Biochemist: The target is molybdenum cofactor guanylyltransferase from Pseudomonadota, with this sequence: MTESHPTTERVGGMLLAGGQSRRFGAEKAVARFGETLMMDAVAERFARFADFAISARPGSAAATRATRLHATILNDDPSLPSGPLAGVLEGLKWAHARNLDFLATAPCDAPLLPTDVFERLLDAIGLAPAAFAVTSVGDHPLCAVWQVALQTPLEHSLRGGVHPSVRSFLAEQHAERVWFDDARAFANANTADALLALERPA

The starting design is an 83-residue minibinder: MTLAERFYEYLAARLGGRDVSVFTGEQFVALVEEFLRQEGVPLEDQLTALIQIAHVLRERGIDLSADAIRAYRELLRRLRRAQ

Folding the sequences together gives this model.
């Protein structure tokens, strides 16, 4: 077994908590997950990165929690179309300013991500502009590693006035699709019943 | 032909049928830098050129070593800072 790991010293992590979802009657990022908050469980996957940010709306519960996680809070540029790629662009700008090579992202509602998710993506990306997770249930395009150089084409795409789908943008850029066997690890907690099911041990 | 496709032809000529692993990472990046200079690619276009070159190499099945990937990323980083 040859272990070829890129160093994490040039990788910044960013948790995506900027969605407008009001599921559960409240902001889902701060919903309970076992003994923690859902975003706290996802934040643990970023513990290996010295540079850590959270994409969140100003005044949101996620933004308040980010302070307690000692994360840099990133806000979308309000002049750009709303959507998750606007958050990714702010993350790429932040990573560029810190002289990083990669941005690692995950959505706040996937609390069971594999502990090695970002190692797997970094191992597979090579020189592709991004790599993202795929399982038997489909693509998980926000569970991804992005080259910071992708900032320029992403900004150009968003200034065209319409937010493309994340999957569509990644396909246009020929991003690497990385297979993971365990689809449950990428499950989103979108309902109260789904959240309770994910809290139970597999 | 695109600039990146011309790099693929430039690389293929120097390989002479051998695998790209005959080059160290430093040697591979030196080939890329020489190619950009010979083509007269201005500094502001070199980052885009590297992205396009990487895509064509991947599309054509050129399997770069870990050393070459590391060296290429260092060149990308240096050019990104120059923007």
């Amino acid at each position: 077994m040859t272990e070829s790991h890129p160093t994490t010293e040039r990788v910044g992590g960013m948790l995506l908590a900027g969605g407008q979802s009001r599921r559960f009657g409240a902001e889902k990022a701060v919903a309970r997950f076992g003994e923690t908050l859902m975003m706290d469980a996802v934040a643990e996957r970023f513990a290996r990165f010295a540079d850590f940010a959270i994409s969140a709306r100003p005044g949101s519960a996620a933004a308040t929690r980010a302070t307690r996680l000692h994360a840099t809070i990133l806000n979308d540029d309000p002049s750009l179309p709303s959507g998750p790629l606007a958050g990714v662009l702010e993350g790429l700008k932040w990573a560029h300013a810190r002289n990083l090579d990669f941005l690692a992202t995950a959505p706040c509602d996937a609390p069971l991500l594999p502990t090695d998710v970002f190692e797997r993506l970094l191992d597979a990306i090579g020189l592709a502009p991004a790599a993202f997770a795929v399982t038997s249930v489909g693509d998980h395009p926000l569970c991804a590693v992005w080259q910071v150089a992708l900032q320029t084409p992403l900004e150009h795409s968003l200034r065209g006035g319409v937010h493309p789908s994340v999957r569509s943008f990644l396909a246009e850029q020929h991003a690497e699709r990385v297979w993971f066997d365990d689809a449950r690890a990428f499950a989103n907690a979108n309902t109260a019943d789904a959240l309770l099911a994910l809290e139970r041990p597999a | 032909m695109t600039l990146a496709e011309r790099f693929y032809e430039y690389l293929a000529a120097r390989l002479g049928g051998r695998d790209v692993s005959v080059f160290t990472g430093e040697q591979f990046v030196a080939l890329v830098e020489e190619f950009l200079r010979q083509e007269g690619v201005p500094l502001e276009d070199q980052l885009t050129a590297l992205i396009q070159i990487a895509h064509v190499l991947r599309e054509r099945g050129i399997d770069l070593s870990a050393d070459a990937i590391r060296a290429y990323r260092e060149l990308l980083r240096r050019l990104r800072r120059a923007q």

Where does it sit?

Structural biologist: Its third and fourth helices cover a site built largely from loops, where the target's hydrophobic Leu127 and Ala149 lie alongside its acidic Asp101 and Glu176. These structures and all the outcomes are computed predictions, with no binding measurements behind them.

Biochemist: Binder Tyr72 rests against target Leu127. How does Tyr72 to Phe alter recognition?

Structural biologist: Predicted recognition is essentially unchanged, so the starting design remains the current lead. Phe still meets Leu127, suggesting that the hydroxyl adds little.

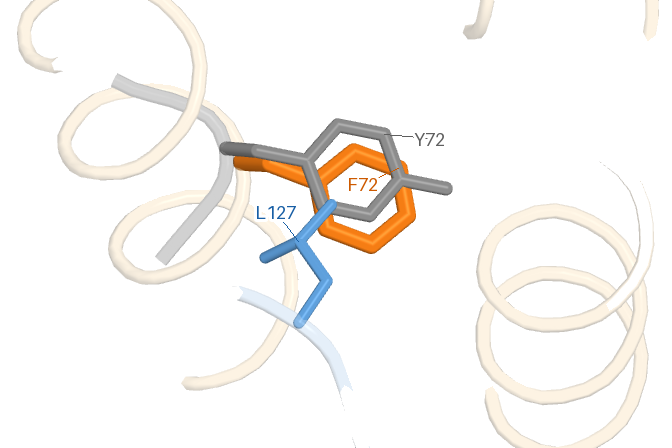
Tyr72 to Phe beside target Leu127, with the old side chain gray, the new one orange and target residues blue. Throughout, dashed lines are the polar contacts of just the one model drawn; the text goes by what most predictions agree on, which may be fewer bonds.

Biochemist: Binder Arg58 lies against target Ala128, hydrogen-bonds to the His174 backbone and forms a salt bridge with Glu176. Binder Arg81 grazes target Asn99. Is Arg58 to Lys, together with Arg81 to Met, a gain or a loss?

Structural biologist: A predicted gain, and both substitutions enter the current lead. Lys58 keeps only the salt bridge, Met81 brushes target His96 and Asn99, and binder Arg80 gains a hydrogen bond to His96. Either substitution, or both, could be responsible.

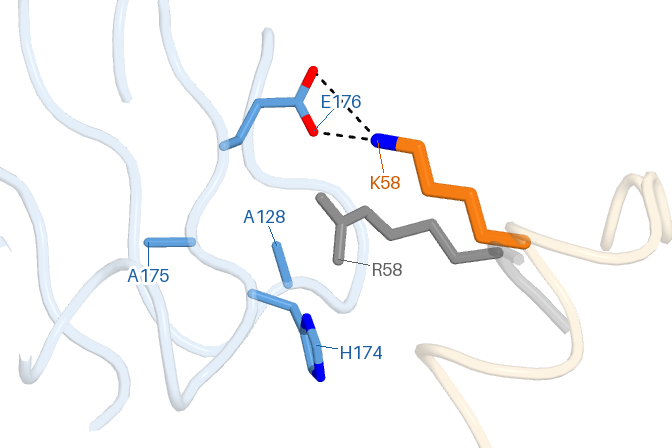
Arg58 to Lys, with target Ala128, His174, Ala175 and Glu176.

Biochemist: Binder Gln52 just reaches target His174, and Met81 has those light contacts with His96 and Asn99. How does a design with Gln52 to Ile and Met81 to Arg bind, compared with the current lead?

Structural biologist: It is predicted to bind far more weakly, and is set aside. The binder cannot be placed reliably, so there are no new contacts to interpret, and the two effects cannot be separated.

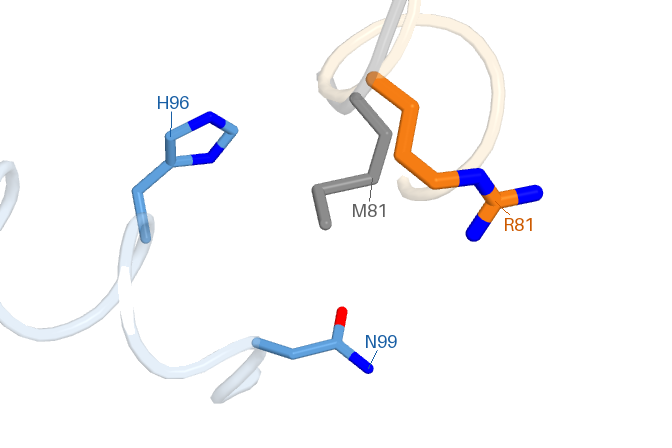
Met81 to Arg, with target His96 and Asn99.

Biochemist: Binder Lys58 pairs with target Glu176. Does Lys58 to Ser make a stronger or weaker binder?

Structural biologist: Far weaker in the prediction, so Lys stays. No dependable arrangement of the complex emerges. Ser is short and uncharged, whereas both Arg and Lys reach Glu176 with a positive charge, so losing the salt bridge is the likely cause.

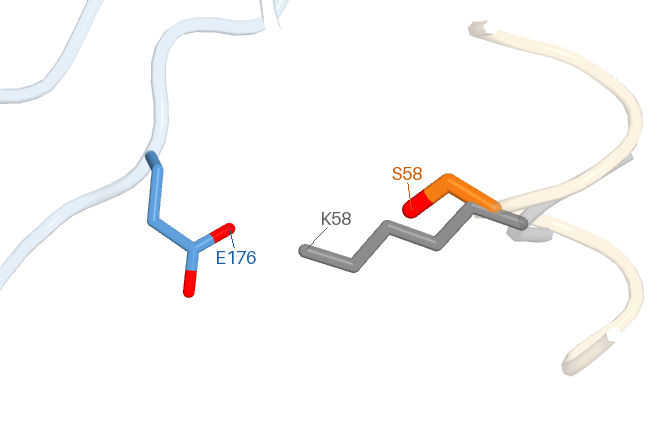
Lys58 to Ser, with target Glu176.

Biochemist: Binder Ala54 sits against target Leu127. Does Ala54 to Phe retain less affinity than the current lead?

Structural biologist: Yes, it is expected to retain less, and Ala stays. The ring contacts target Leu127, Ala128 and Pro129, while binder Leu64 settles against Leu127 and binder Met81 against target Asn99. These added contacts don't explain the loss, though a bulky ring may disturb how the helix sits.

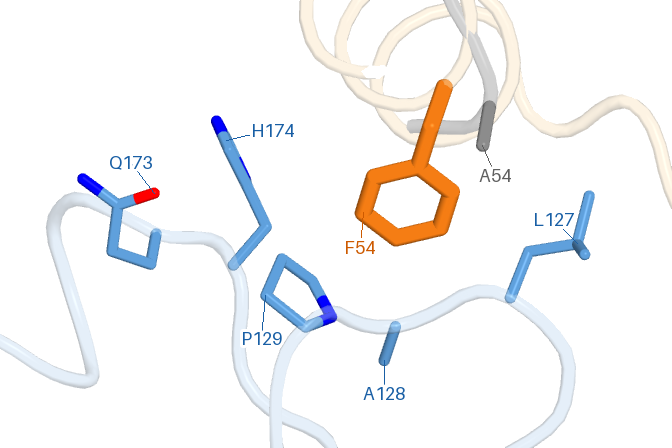
Ala54 to Phe, with target Leu127, Ala128, Pro129, Gln173 and His174.

Biochemist: Binder Ile69 also leans on target Leu127. What does Ile69 to Ala do to recognition?

Structural biologist: Modelled recognition worsens, so Ile is kept. Ala scarcely reaches Leu127, and probably leaves that hydrophobic side chain less well covered.

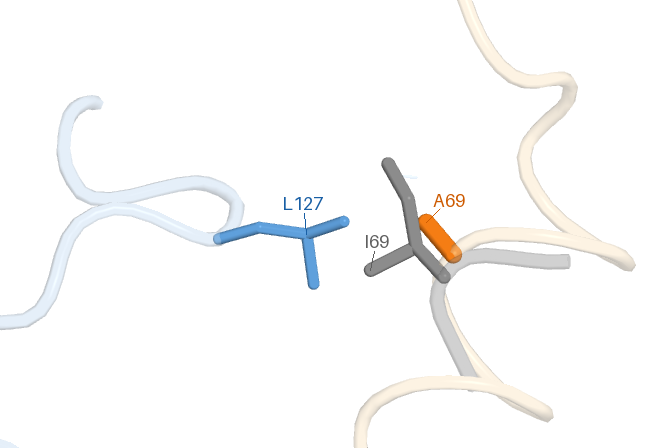
Ile69 to Ala, with target Leu127.

Biochemist: Binder Leu47, in the third helix, only skims target Ala149 and Thr152. Would you call Leu47 to Ile a gain or a loss?

Structural biologist: A gain, by prediction, and this becomes the current lead. Ile47 presses against Ala149, and binder Met81 makes fuller contact with target Asn99. Ile is the same size as Leu but branches nearer the backbone, which may fit this target helix better.

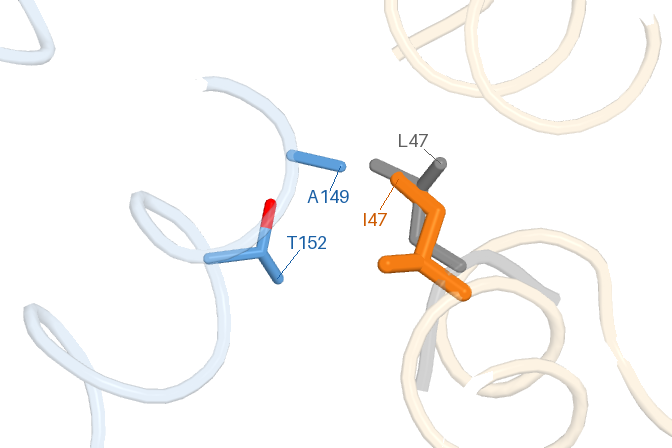
Leu47 to Ile, with target Ala149 and Thr152.

Biochemist: Binder Asp67, in the fourth helix, has no consistent contact with the target. How does Asp67 to Leu compare with the current lead?

Structural biologist: Computed binding is weaker, so Asp stays. Leu finds no lasting partner either, so contacts offer no explanation. An exposed position may simply suit a charged residue better than a hydrophobic one.

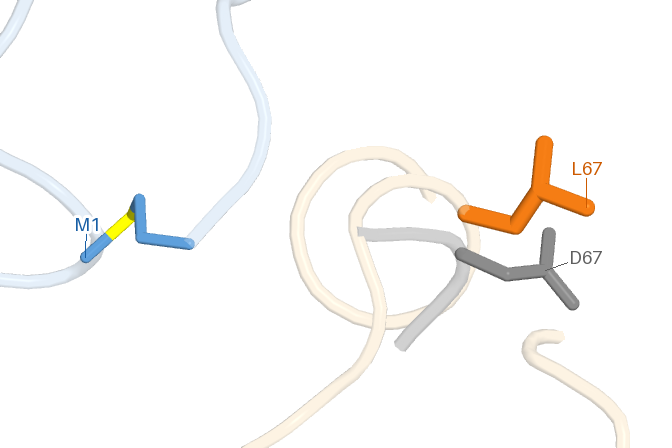
Asp67 to Leu, with target Met1.

Biochemist: Gln83, at the binder's tail, also lacks a regular partner. Is Gln83 to Leu stronger or weaker?

Structural biologist: Neither. It is predicted to be about on par and is not carried forward. Leu83 grazes target Thr152, and binder Gln52 gains a hydrogen bond to target His174, but these additions seem to count for little.

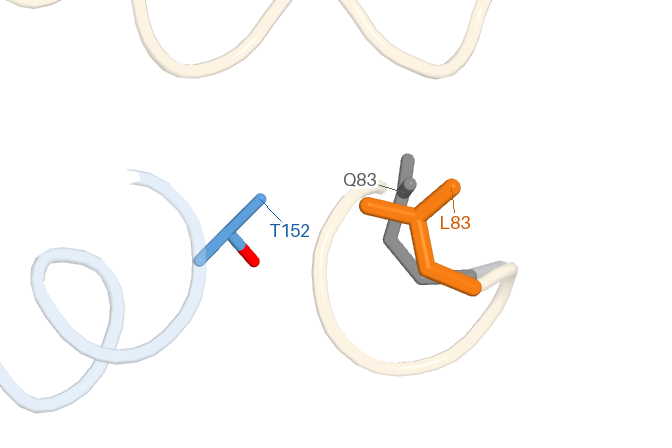
Gln83 to Leu, with target Thr152.

Biochemist: Binder Ile47 rests on target Ala149. Does Ile47 to Met retain less affinity?

Structural biologist: Yes, far less as modelled, so Ile remains. Met still meets Ala149, and binder Glu74 even gains a salt bridge with target Arg10, so the contacts don't account for the drop. Perhaps flexible, unbranched Met fits less snugly than the stiffer Ile.

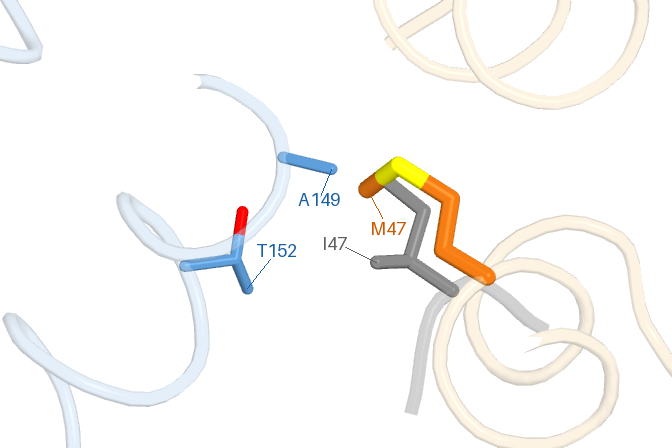
Ile47 to Met, with target Ala149 and Thr152.

Biochemist: Binder Ile51 lies on target Pro129, while binder His55 rests against target His174 and hydrogen-bonds to it. How does Ile51 to Val, with His55 to Tyr, alter recognition?

Structural biologist: Predicted recognition worsens, and neither is kept. Val51 still touches Pro129, and Tyr55 meets His174 without the hydrogen bond. The smaller side chain at 51 or the missing bond could be responsible; this pair alone cannot say which.

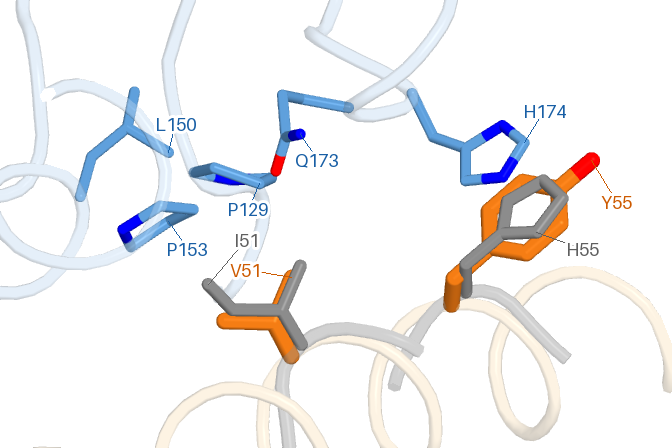
Ile51 to Val and His55 to Tyr, with target Pro129, Leu150, Pro153, Gln173 and His174.

Biochemist: Binder Ile47 and Ile51 contact target Ala149 and Pro129, respectively. Is Ile47 to Val, with Ile51 to Val, a gain or a loss?

Structural biologist: A large predicted loss, so both isoleucines stay. Each Val keeps the same partner but is one carbon smaller. Trimming both probably loosens the hydrophobic fit along this face of the helix, though their shares are unknown.

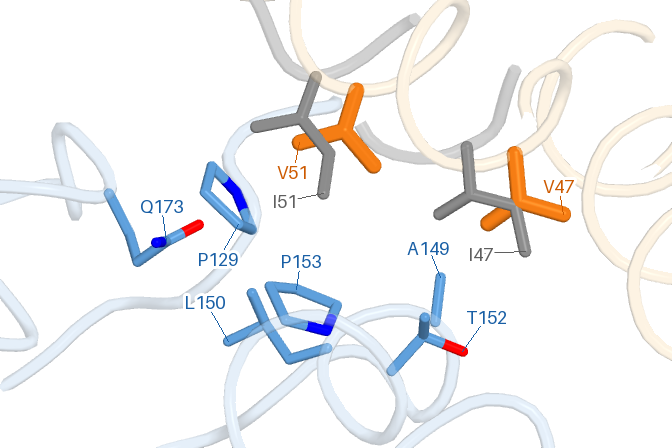
Ile47 to Val and Ile51 to Val, with target Pro129, Ala149, Leu150, Thr152, Pro153 and Gln173.

Biochemist: With binder Ile51 still on target Pro129, is Ile51 to Phe stronger or weaker than the current lead?

Structural biologist: Far stronger in the prediction, and it takes over as the current lead. The ring keeps Pro129 and adds target Ala128, Gln147, Ala149 and Leu150, while binder Ile47 now also reaches target Pro153. Phe seems to fill a largely hydrophobic hollow between the target's loop and helix that Ile and Val leave partly empty.

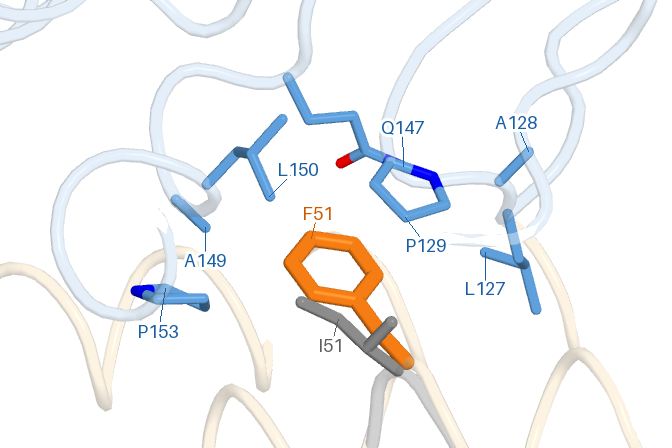
Ile51 to Phe, with target Leu127, Ala128, Pro129, Gln147, Ala149, Leu150 and Pro153.

Biochemist: Binder Ala54 still sits against target Leu127. With Phe51 present, does Ala54 to Phe retain less affinity than the current lead?

Structural biologist: Yes, computed affinity falls, and Ala stays. Phe54 touches target Leu127 and Ala128. A loss in both backgrounds suggests that this position lies too close to the target loop for a ring.

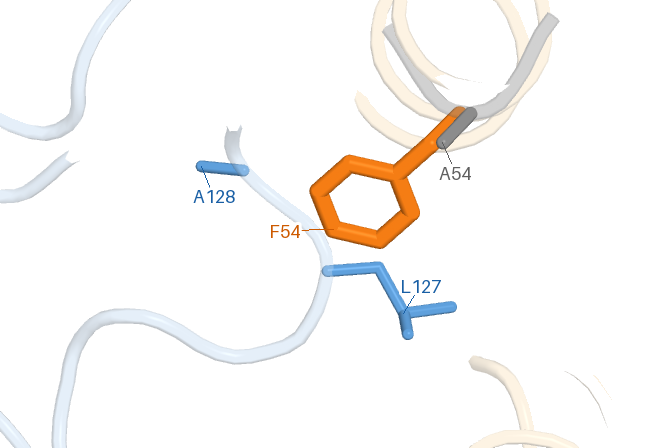
Ala54 to Phe, with target Leu127 and Ala128.

Biochemist: Binder His55 now rests on target His174 without a hydrogen bond. How does His55 to Tyr alone alter recognition?

Structural biologist: Predicted recognition is about the same, so His is retained. Tyr makes the same contact, and either ring seems adequate. That points toward Val51 as the trouble in their earlier pairing, although the background differs and His55 has a hydrogen bond to lose there.

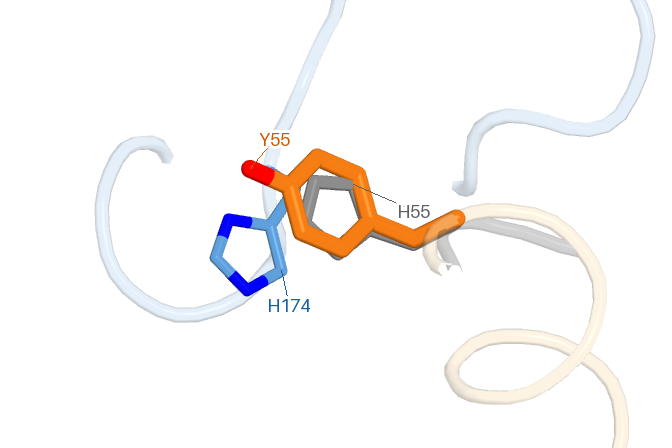
His55 to Tyr, with target His174.

Biochemist: Which design ranks best overall?

Structural biologist: The one carrying Leu47 to Ile, Ile51 to Phe, Arg58 to Lys and Arg81 to Met. It is predicted to bind far better than the start, with a confidently modelled interface. Its sequence is: MTLAERFYEYLAARLGGRDVSVFTGEQFVALVEEFLRQEGVPLEDQITALFQIAHVLKERGIDLSADAIRAYRELLRRLRMAQ

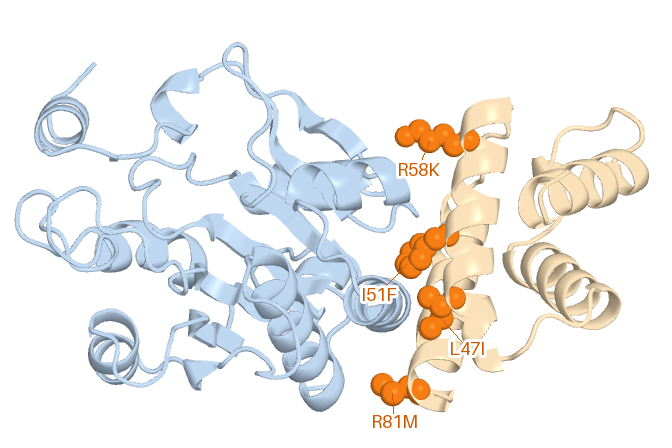
The final complex, with the target pale blue, the binder pale orange and side chains that differ from the start as orange spheres.

Biochemist: So what does this target want from a binder?

Structural biologist: The predictions favor hydrophobic side chains matched to the space available. On the binder, that means Phe at 51 between target Pro129 and Leu150, Ile at 47 against target Ala149 and Pro153, and small Ala54 with larger Ile69 around target Leu127. Binder position 72 accepts Tyr or Phe, and 55 accepts His or Tyr alongside Phe51.

They also favor a long, positive side chain at 58 facing target Glu176. Binder Arg77 and Arg80 pair with target Asp101, and binder Arg73 hydrogen-bonds to the target's Gly126 backbone, though none of these arginines is varied. Binder Met81 lies on target Asn99, but its own contribution is never isolated.

The predictions argue against Ser at 58, Phe at 54, Ala at 69, Met at 47, paired valines at 47 and 51, Leu in place of Asp67, and Ile52 combined with Arg81. Extra bulk appears to pay only where the target has room for it.